Mutating a helical minibinder against a LytR/AlgR family response regulator

The target was a LytR/AlgR family response regulator transcription factor from Bacteroidota, possibly a single domain of it: MKTLIIEDEIRAVNQLQLLLKDCDFTFELLEIIDTVEDAVVWFQQNETPDLVFMDIQLADGLSFEIFQKTTVVAPIIFTTAFDQYAIQAFKVNSVDYLLKPIQKDDLNTALDKFIQSNRSFPLDQVTLPISHFTKLFYLTPIILI

The starting design was a minibinder of 63 residues: SKKEVIMRIFGNQAGALTLFFEMMIKELKKKGKLSEEEEKKARENFEKLIEEMREKYLKIANQ

Predicted structure:
């Protein structure tokens, strides 16, 4: 399983790698990326991975800025130090979410959901309309409150 | 399938936006800068935003 880690805290990276080695699944770590800028370049230059672990906050900004600048089609498991109330909101949108420090049981549950609900496609050659920039306009009403 | 990929892209973006929204709300409430009425209105506007995104992606997915 080709895996990308987008995380700027070395202790969090090390913990996630140890937990992944102890899983029933085999992970091929492609890269560890710690900035929005480097993540955007990576997605533009490389084939889509099978799975992405993505922290909310990176050294140079917020991870949602990656989606403003490039299309990410890979399945994502978000990680954060943010409390449990945010986790419930994410479950409504069918996106998995892990609270740091990541616990083995939570990781295994998220991976089981990923395996059951996703098919691995080594290459995604489908051309999609590039409209991710227009989606930023939907945040403007929230900001103007 | 094509529909599954398109709706995954929606899920990735909506998930990130929801997380950022909840962080902003929590921060404003901690600082006493957000009333209950303001929070209710912000949540209604955010839910509309996510639903509008979902509808657009569904249209693309069903083409």
């Amino acid at each position: 399983m080709k895996t990308l880690i987008i995380e700027d805290e070395i202790r969090a990276v090390n913990q996630l790698q140890l937990l992944l080695k102890d899983c029933d699944f085999t992970f091929e770590l492609l890269e560890i990326i710690d900035t929005v800028e480097d993540a955007v370049v990576w997605f533009q230059q490389n084939e889509t991975p099978d799975l992405v672990f993505m922290d909310i906050q990176l050294a140079d900004g917020l991870s949602f800025e990656i989606f403003q600048k490039t299309t990410v089609v890979a399945p994502i498991i978000f990680t954060t130090a943010f409390d449990q109330y945010a986790i419930q909101a994410f479950k409504v949108n069918s996106v998995d979410y892990l609270l740091k420090p990541i616990q083995k049981d939570d990781l295994n549950t998220a991976l089981d959901k990923f395996i059951q609900s996703n098919r691995s496609f080594p290459l995604d050659q489908v051309t999609l309309p590039i409209s991710h920039f227009t989606k930023l306009f939907y945040l403007t009403p929230i900001i103007l409150i | 399938s094509k529909k599954e990929v398109i709706m995954r892209i929606f899920g990735n973006q909506a998930g990130a936006l929801t997380l950022f929204f909840e962080m902003m709300i929590k921060e404003l409430k901690k600082k006493g800068k957000l009333s209950e009425e303001e929070e209710k209105k912000a949540r209604e506007n955010f839910e509309k935003l996510i639903e509008e995104m979902r509808e657009k992606y569904l249209k693309i997915a069903n083409q």

The site on the target was largely hydrophobic. Helices supplied Phe64, Phe67, Ile87, Phe90, Phe133 and Phe137, strands supplied Ile76, Phe78 and Tyr97, and loops added Val73, Phe82, Phe121, Leu128 and the stretch from Thr140 to Ile145. All structures and effects on binding described here were predicted by a computational model, not measured. Each variant was made from the working design, the best so far, and compared with it. At first this was the starting design, which could not be placed on the target with confidence.

N12T, in the binder's first helix, ranked about the same as the start. Neither asparagine nor threonine gave a reliable pose, so there were no contacts to compare.

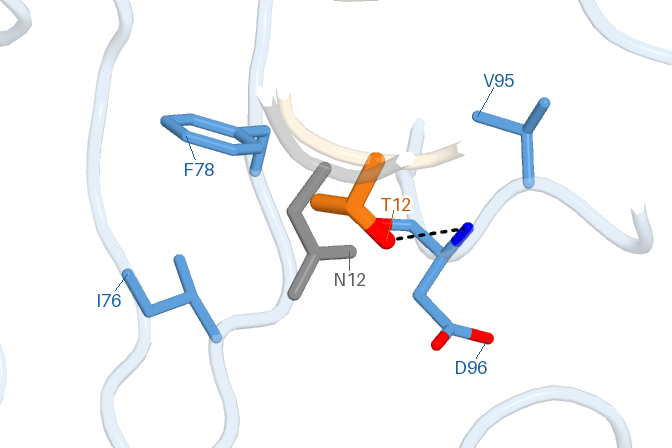
N12T near target Ile76, Phe78 and Val95, with the old binder laid onto the new pose, the old side chain gray, the new one orange and target residues blue. The close-ups each come from a single predicted structure, whose polar contacts are dashed; the description keeps to bonds found in a majority of the models.

F46L, in the second helix, also left the ranking about where it was. Exchanging the ring for a smaller aliphatic side chain left the binder's placement uncertain.

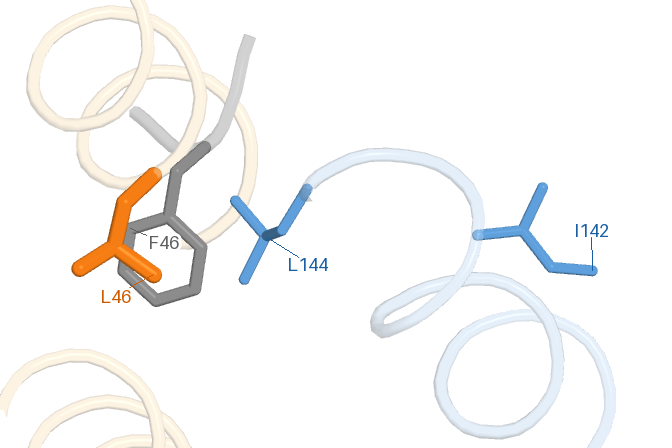
F46L with target Ile142 and Leu144.

F21G, in the first helix, brought neither a predicted gain nor a loss. This variant could be placed, but Gly21, lacking a side chain, made no consistent contact with the target.

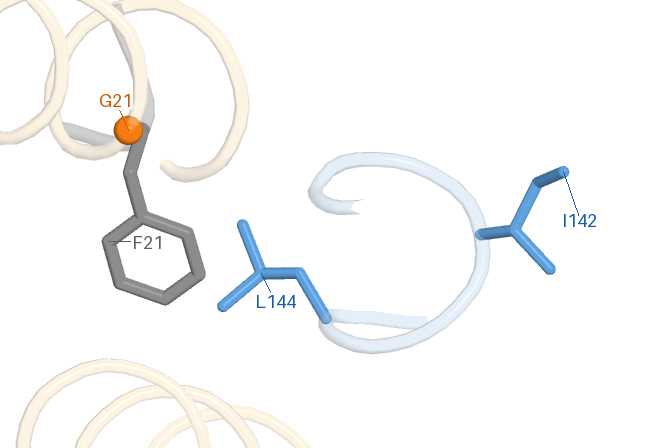
F21G with target Ile142 and Leu144.

A16E ranked worse. Neither version had a dependable pose to explain why, although a carboxylate would be costly if this first-helix position had to lie against hydrophobic surface.

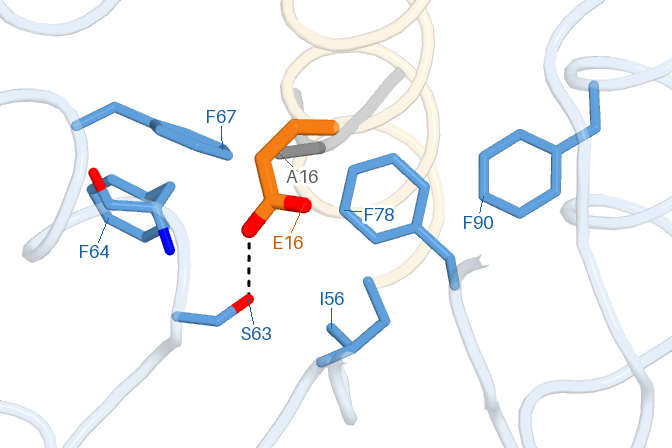
A16E among target Ile56, Phe64, Phe67, Phe78 and Phe90.

I9E was a predicted loss as well. It too put a charge in place of a nonpolar side chain on the first helix, but with the pose unresolved before and after, I could not tie the loss to a contact.

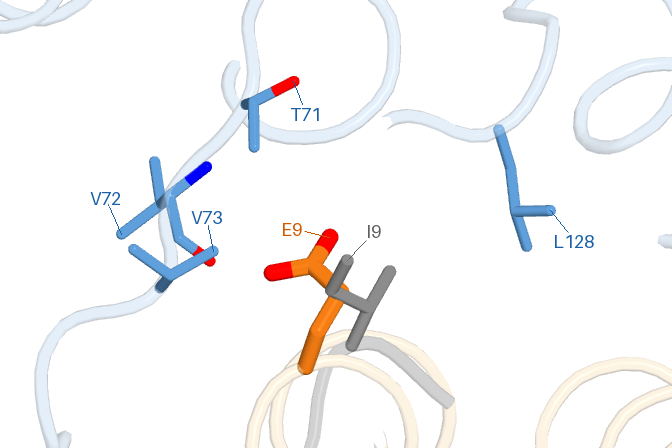
I9E beside target Thr71, Val72, Val73 and Leu128.

G15A ranked level with the start. The variant did adopt a defined pose, with Ala15 of the first helix against target Phe78, Phe90 and Val95. A methyl group generally suits both a helix and such nonpolar neighbours, yet it earned no advantage, and Gly15 stayed.

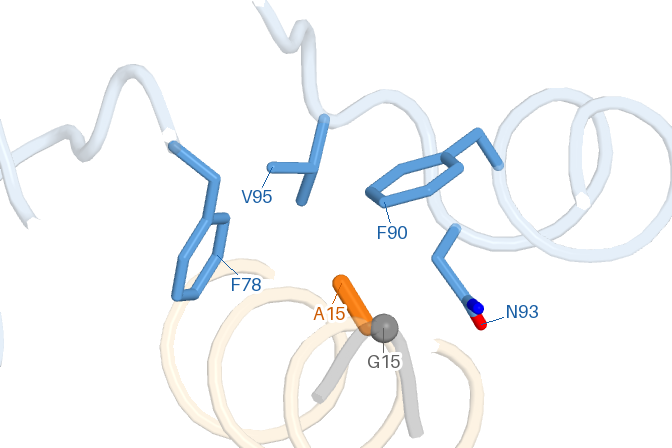
G15A with target Phe78, Phe90 and Val95.

E22Q made no appreciable difference. It removed a charge from the first helix while keeping the side chain's size and polarity, and the binder still had no settled position.

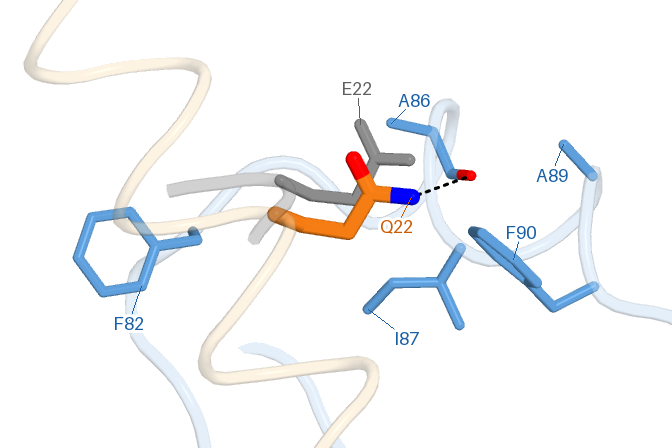
E22Q near target Phe82, Ala86, Ile87 and Phe90.

N12I ranked worse, with no trustworthy pose on either side. Since threonine, also β-branched, had been tolerated, the missing polar group was a likelier cause than the branching, though the extra bulk may have counted.

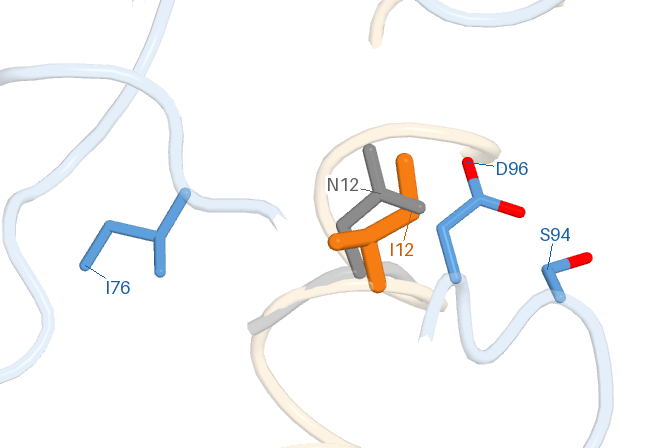
N12I near target Ile76, Ser94 and Asp96, with the old binder superposed on the new pose.

R8Y came out about even. Tyr8, on the first helix, lay against target Pro75, Phe114 and Ser117, whereas the arginine's partners had been undefined. As with G15A, acquiring a pose was not enough, and the start remained the working design.

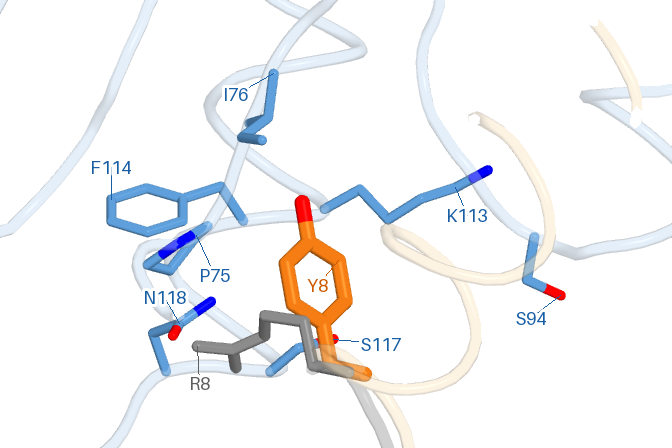
R8Y near target Pro75, Phe114 and Ser117, with the old binder superposed on the new pose.

M24E ranked better and became the working design. The binder now had a defined pose, yet Glu24, on the first helix, had no steady partner on the target, so direct contacts did not explain the predicted gain. Perhaps replacing a nonpolar side chain outside the interface with a charged one helped distinguish the helix's solvent face from its binding face.

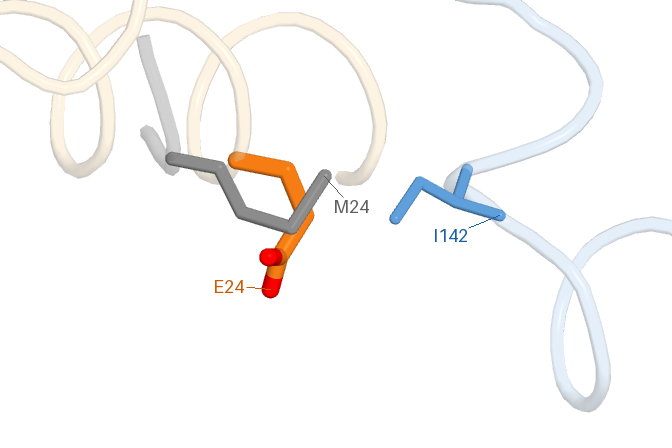
M24E with target Ile142.

E38K, in the second helix, ranked about the same as this new working design and was not kept. Glu38 had rested on target Ile145, which the lysine only grazed. Binder Glu4 gained a hydrogen bond to target Asn118, and binder Arg8 met target Arg119, while binder Leu19, Leu34 and Asn45 lost target Phe82, Ile145 and Leu144, respectively. These changes may have cancelled out.

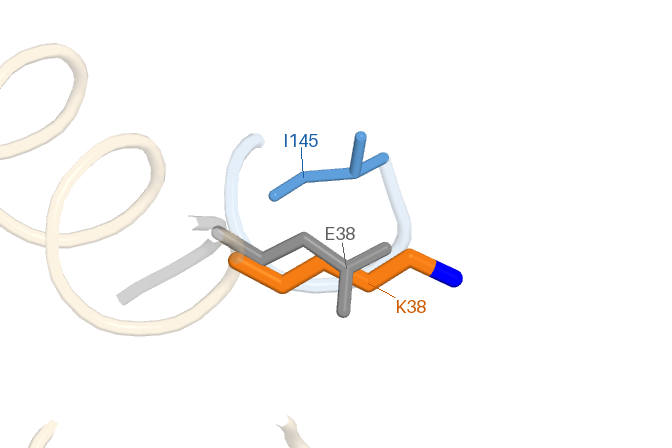
E38K beside target Ile145.

E22L gave a predicted gain and was carried forward. Glu22 had packed only against target Phe82, whereas leucine also reached Ala86, Ile87 and Phe90. Nearby, binder Leu19 moved from target Phe82 to Phe78 and Ile87, and binder Phe21 met target Phe90. The added packing apparently outweighed a lost salt bridge between binder Lys26 and target Asp83. Glutamine had done nothing here, albeit in the starting background, which suggested that this patch rewarded a hydrophobic side chain more than the mere removal of charge.

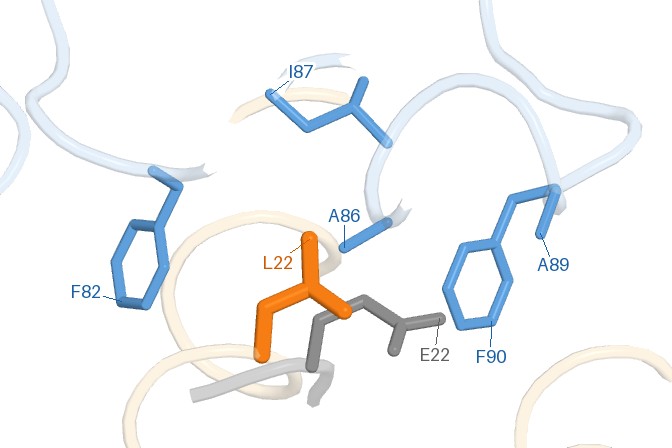
E22L among target Phe82, Ala86, Ile87 and Phe90.

T18V/E47A, with one mutation in each helix, ranked better, and both were kept. Thr18 had touched target Phe90, and valine, similar in shape but with a methyl for the hydroxyl, added Ile87. Binder position 47 lay against target Phe90 as either glutamate or alanine. Elsewhere, binder Ile9 gained target Thr71 and binder Ala14 gained target Val92, while binder Leu22 and Arg43 left target Phe90 and binder Leu49 left target Phe137. Both mutations made the surroundings of Phe90 less polar, a plausible source of the gain, but neither was tested alone.

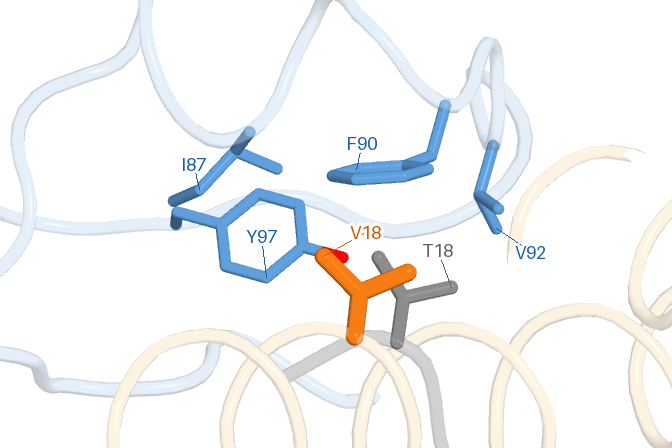
T18V with target Ile87, Phe90, Val92 and Tyr97.

I6F left the ranking essentially unchanged and was set aside. Ile6, early in the first helix, had only brushed target Leu128, while the larger ring packed against Leu128 and Phe133. Binder Val5 lost its contact with target Val73, however, which may have offset the new packing.

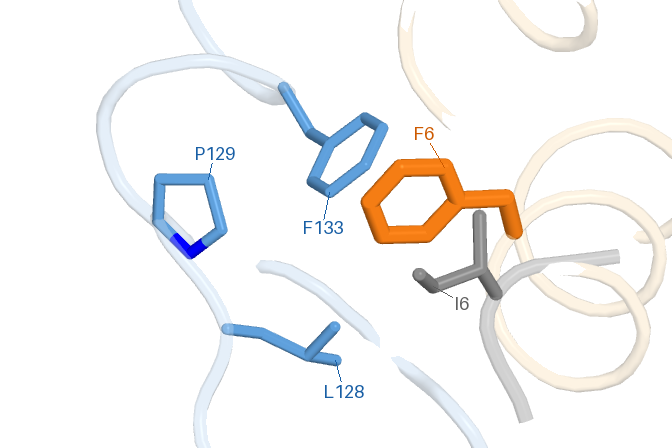
I6F with target Leu128, Pro129 and Phe133.

R8E produced a large predicted loss. In the working design, Arg8 lay along target Val73, Ala74, Pro75 and Phe121, and hydrogen-bonded to Asn118 and the backbone of Val73 and Arg119. With glutamate, the binder could no longer be placed reliably. Glutamate is shorter, oppositely charged and unable to donate those hydrogen bonds, which probably mattered. Tyrosine had been neutral here, but in a design with no defined pose to lose.

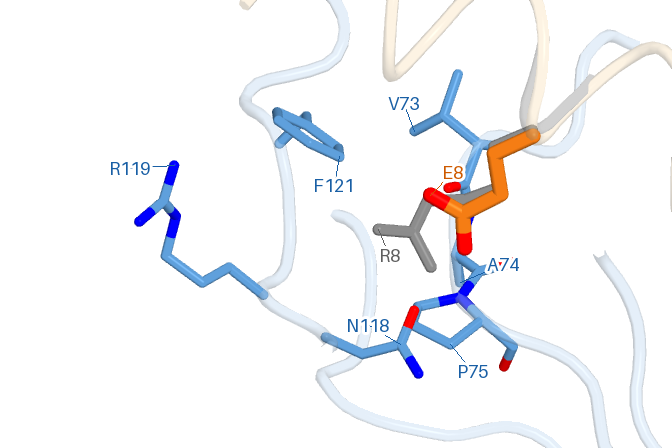
R8E near target Val73, Pro75, Asn118, Arg119 and Phe121, with the variant laid onto the earlier design's pose.

F10N/G11N ranked far worse, and again the pose became uncertain. Both first-helix residues had made only glancing contacts, Phe10 with target Ser94 and Gly11 with target Val92, Ser94 and Val95, which hardly explained so large a loss. There may have been no room for a side chain at position 11, or Phe10 may have supported the binder's own fold. The two effects could not be separated.

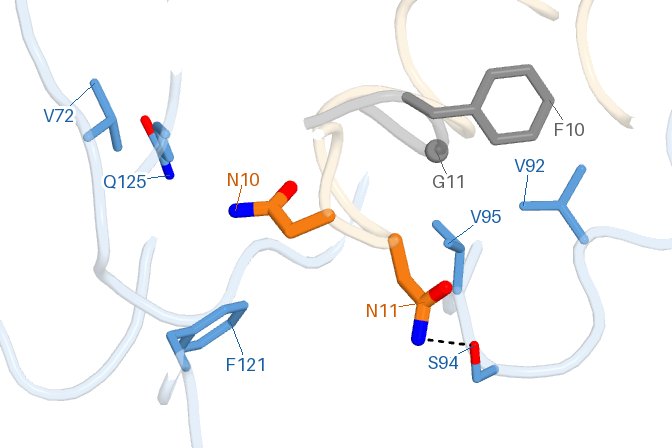
F10N/G11N with target Val92, Ser94 and Val95.

L28I, late in the first helix, ranked better and joined the working design. Leucine had scarcely reached target Leu144, whereas isoleucine packed against Ile145, as binder Ala42 now did too. At the other end of the helix, binder Ile6 and Ile9 gained target Phe133, although Ile9 gave up target Leu128. Because leucine and isoleucine are isomers, the predicted gain probably came from shape, perhaps through a small reseating of the helix.

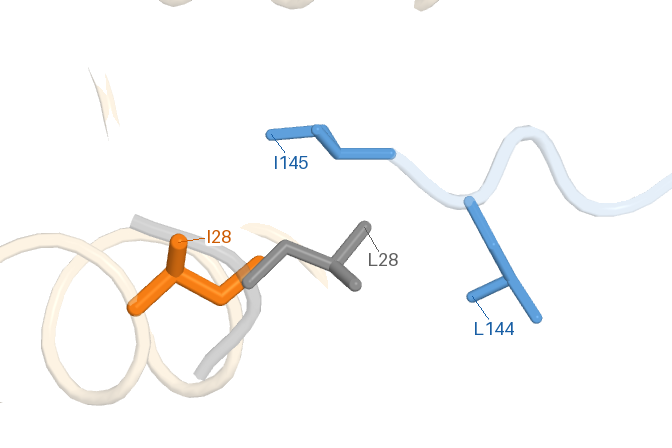
L28I beside target Leu144 and Ile145.

L17M was a predicted loss. Leu17, midway along the first helix, had sat against target Phe137 and Ile142, and methionine kept Phe137 but exchanged Ile142 for Leu136. Binder Ile6 and Ile9 lost target Phe133, and binder Gln13 lost target Phe137. New contacts from binder Ile9, Phe21 and Met53 to target Leu128, Leu144 and Phe133, respectively, evidently did not compensate. Branched leucine may have seated the helix better than flexible methionine.

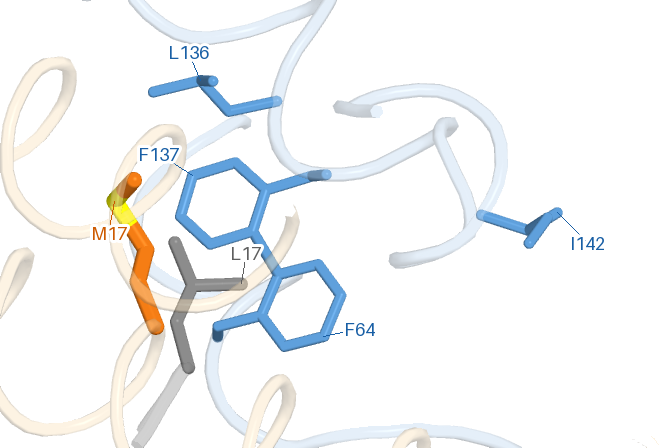
L17M among target Phe64, Leu136, Phe137 and Ile142.

K2R ranked worse, despite preserving the charge. Lys2, near the binder's N terminus, had just grazed target Leu128, and arginine found no lasting partner. Binder Phe20 gained target Thr140, but binder Ile6, Ile9 and Gln13 lost the same contacts with target Phe133 and Phe137 as in L17M. That recurrence suggested these contacts mattered, though how position 2 disturbed them was unclear.

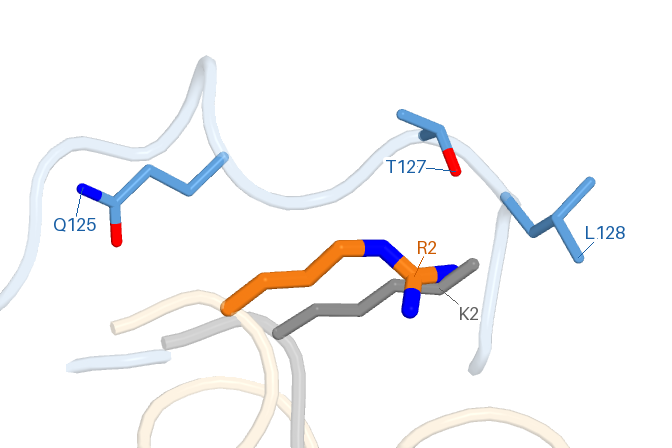
K2R near target Gln125, Thr127 and Leu128.

The best design overall carried T18V/E22L/M24E/L28I/E47A, ranked far better than the start and had a confidently predicted interface: SKKEVIMRIFGNQAGALVLFFLMEIKEIKKKGKLSEEEEKKARENFAKLIEEMREKYLKIANQ

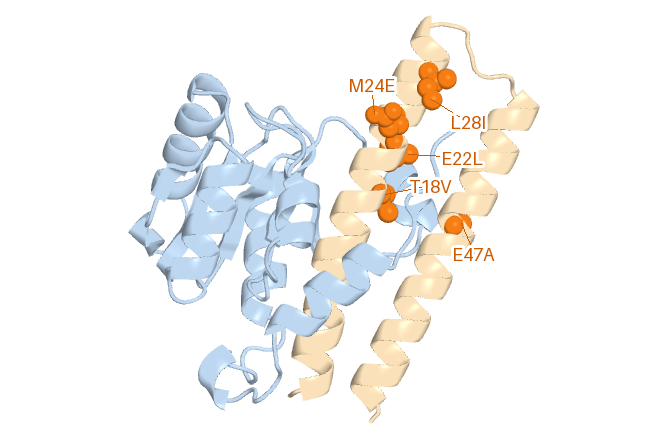
The final complex, with the target pale blue, the binder pale orange and side chains that differ from the start as orange spheres.

For this target, the predictions favored a binder whose first helix carried most of the interface on a long, mainly hydrophobic face. At its centre were binder Ala16 against target Phe64, Phe67 and Phe78, and binder Leu17 against target Phe137 and Ile142, with the unmutated binder Leu19 and Phe20 packed alongside. Branched aliphatic side chains suited the rest: leucine at 22 for target Phe82, Ala86 and Ile87, isoleucine at 28 for target Ile145, and isoleucines at 6 and 9 for target Phe133, although phenylalanine served about as well at 6. Binder Val18 and Ala47 were favored as a pair around target Phe90. The second helix also laid Phe46 against that ring, and Met53, Tyr57 and Ile60 over the target patch of Phe133, Leu136 and Phe137.

Polar side chains were favored at particular places: binder Arg8 along the target loops bearing Val73 and Phe121, binder Asn12 hydrogen-bonded to the backbone of target Val72 and Ala74, and binder Glu24 outside the interface. The predictions argued against glutamate at binder positions 8, 9 and 16, isoleucine at 12 and paired asparagines at 10 and 11, and even against such conservative choices as methionine at 17 and arginine at 2.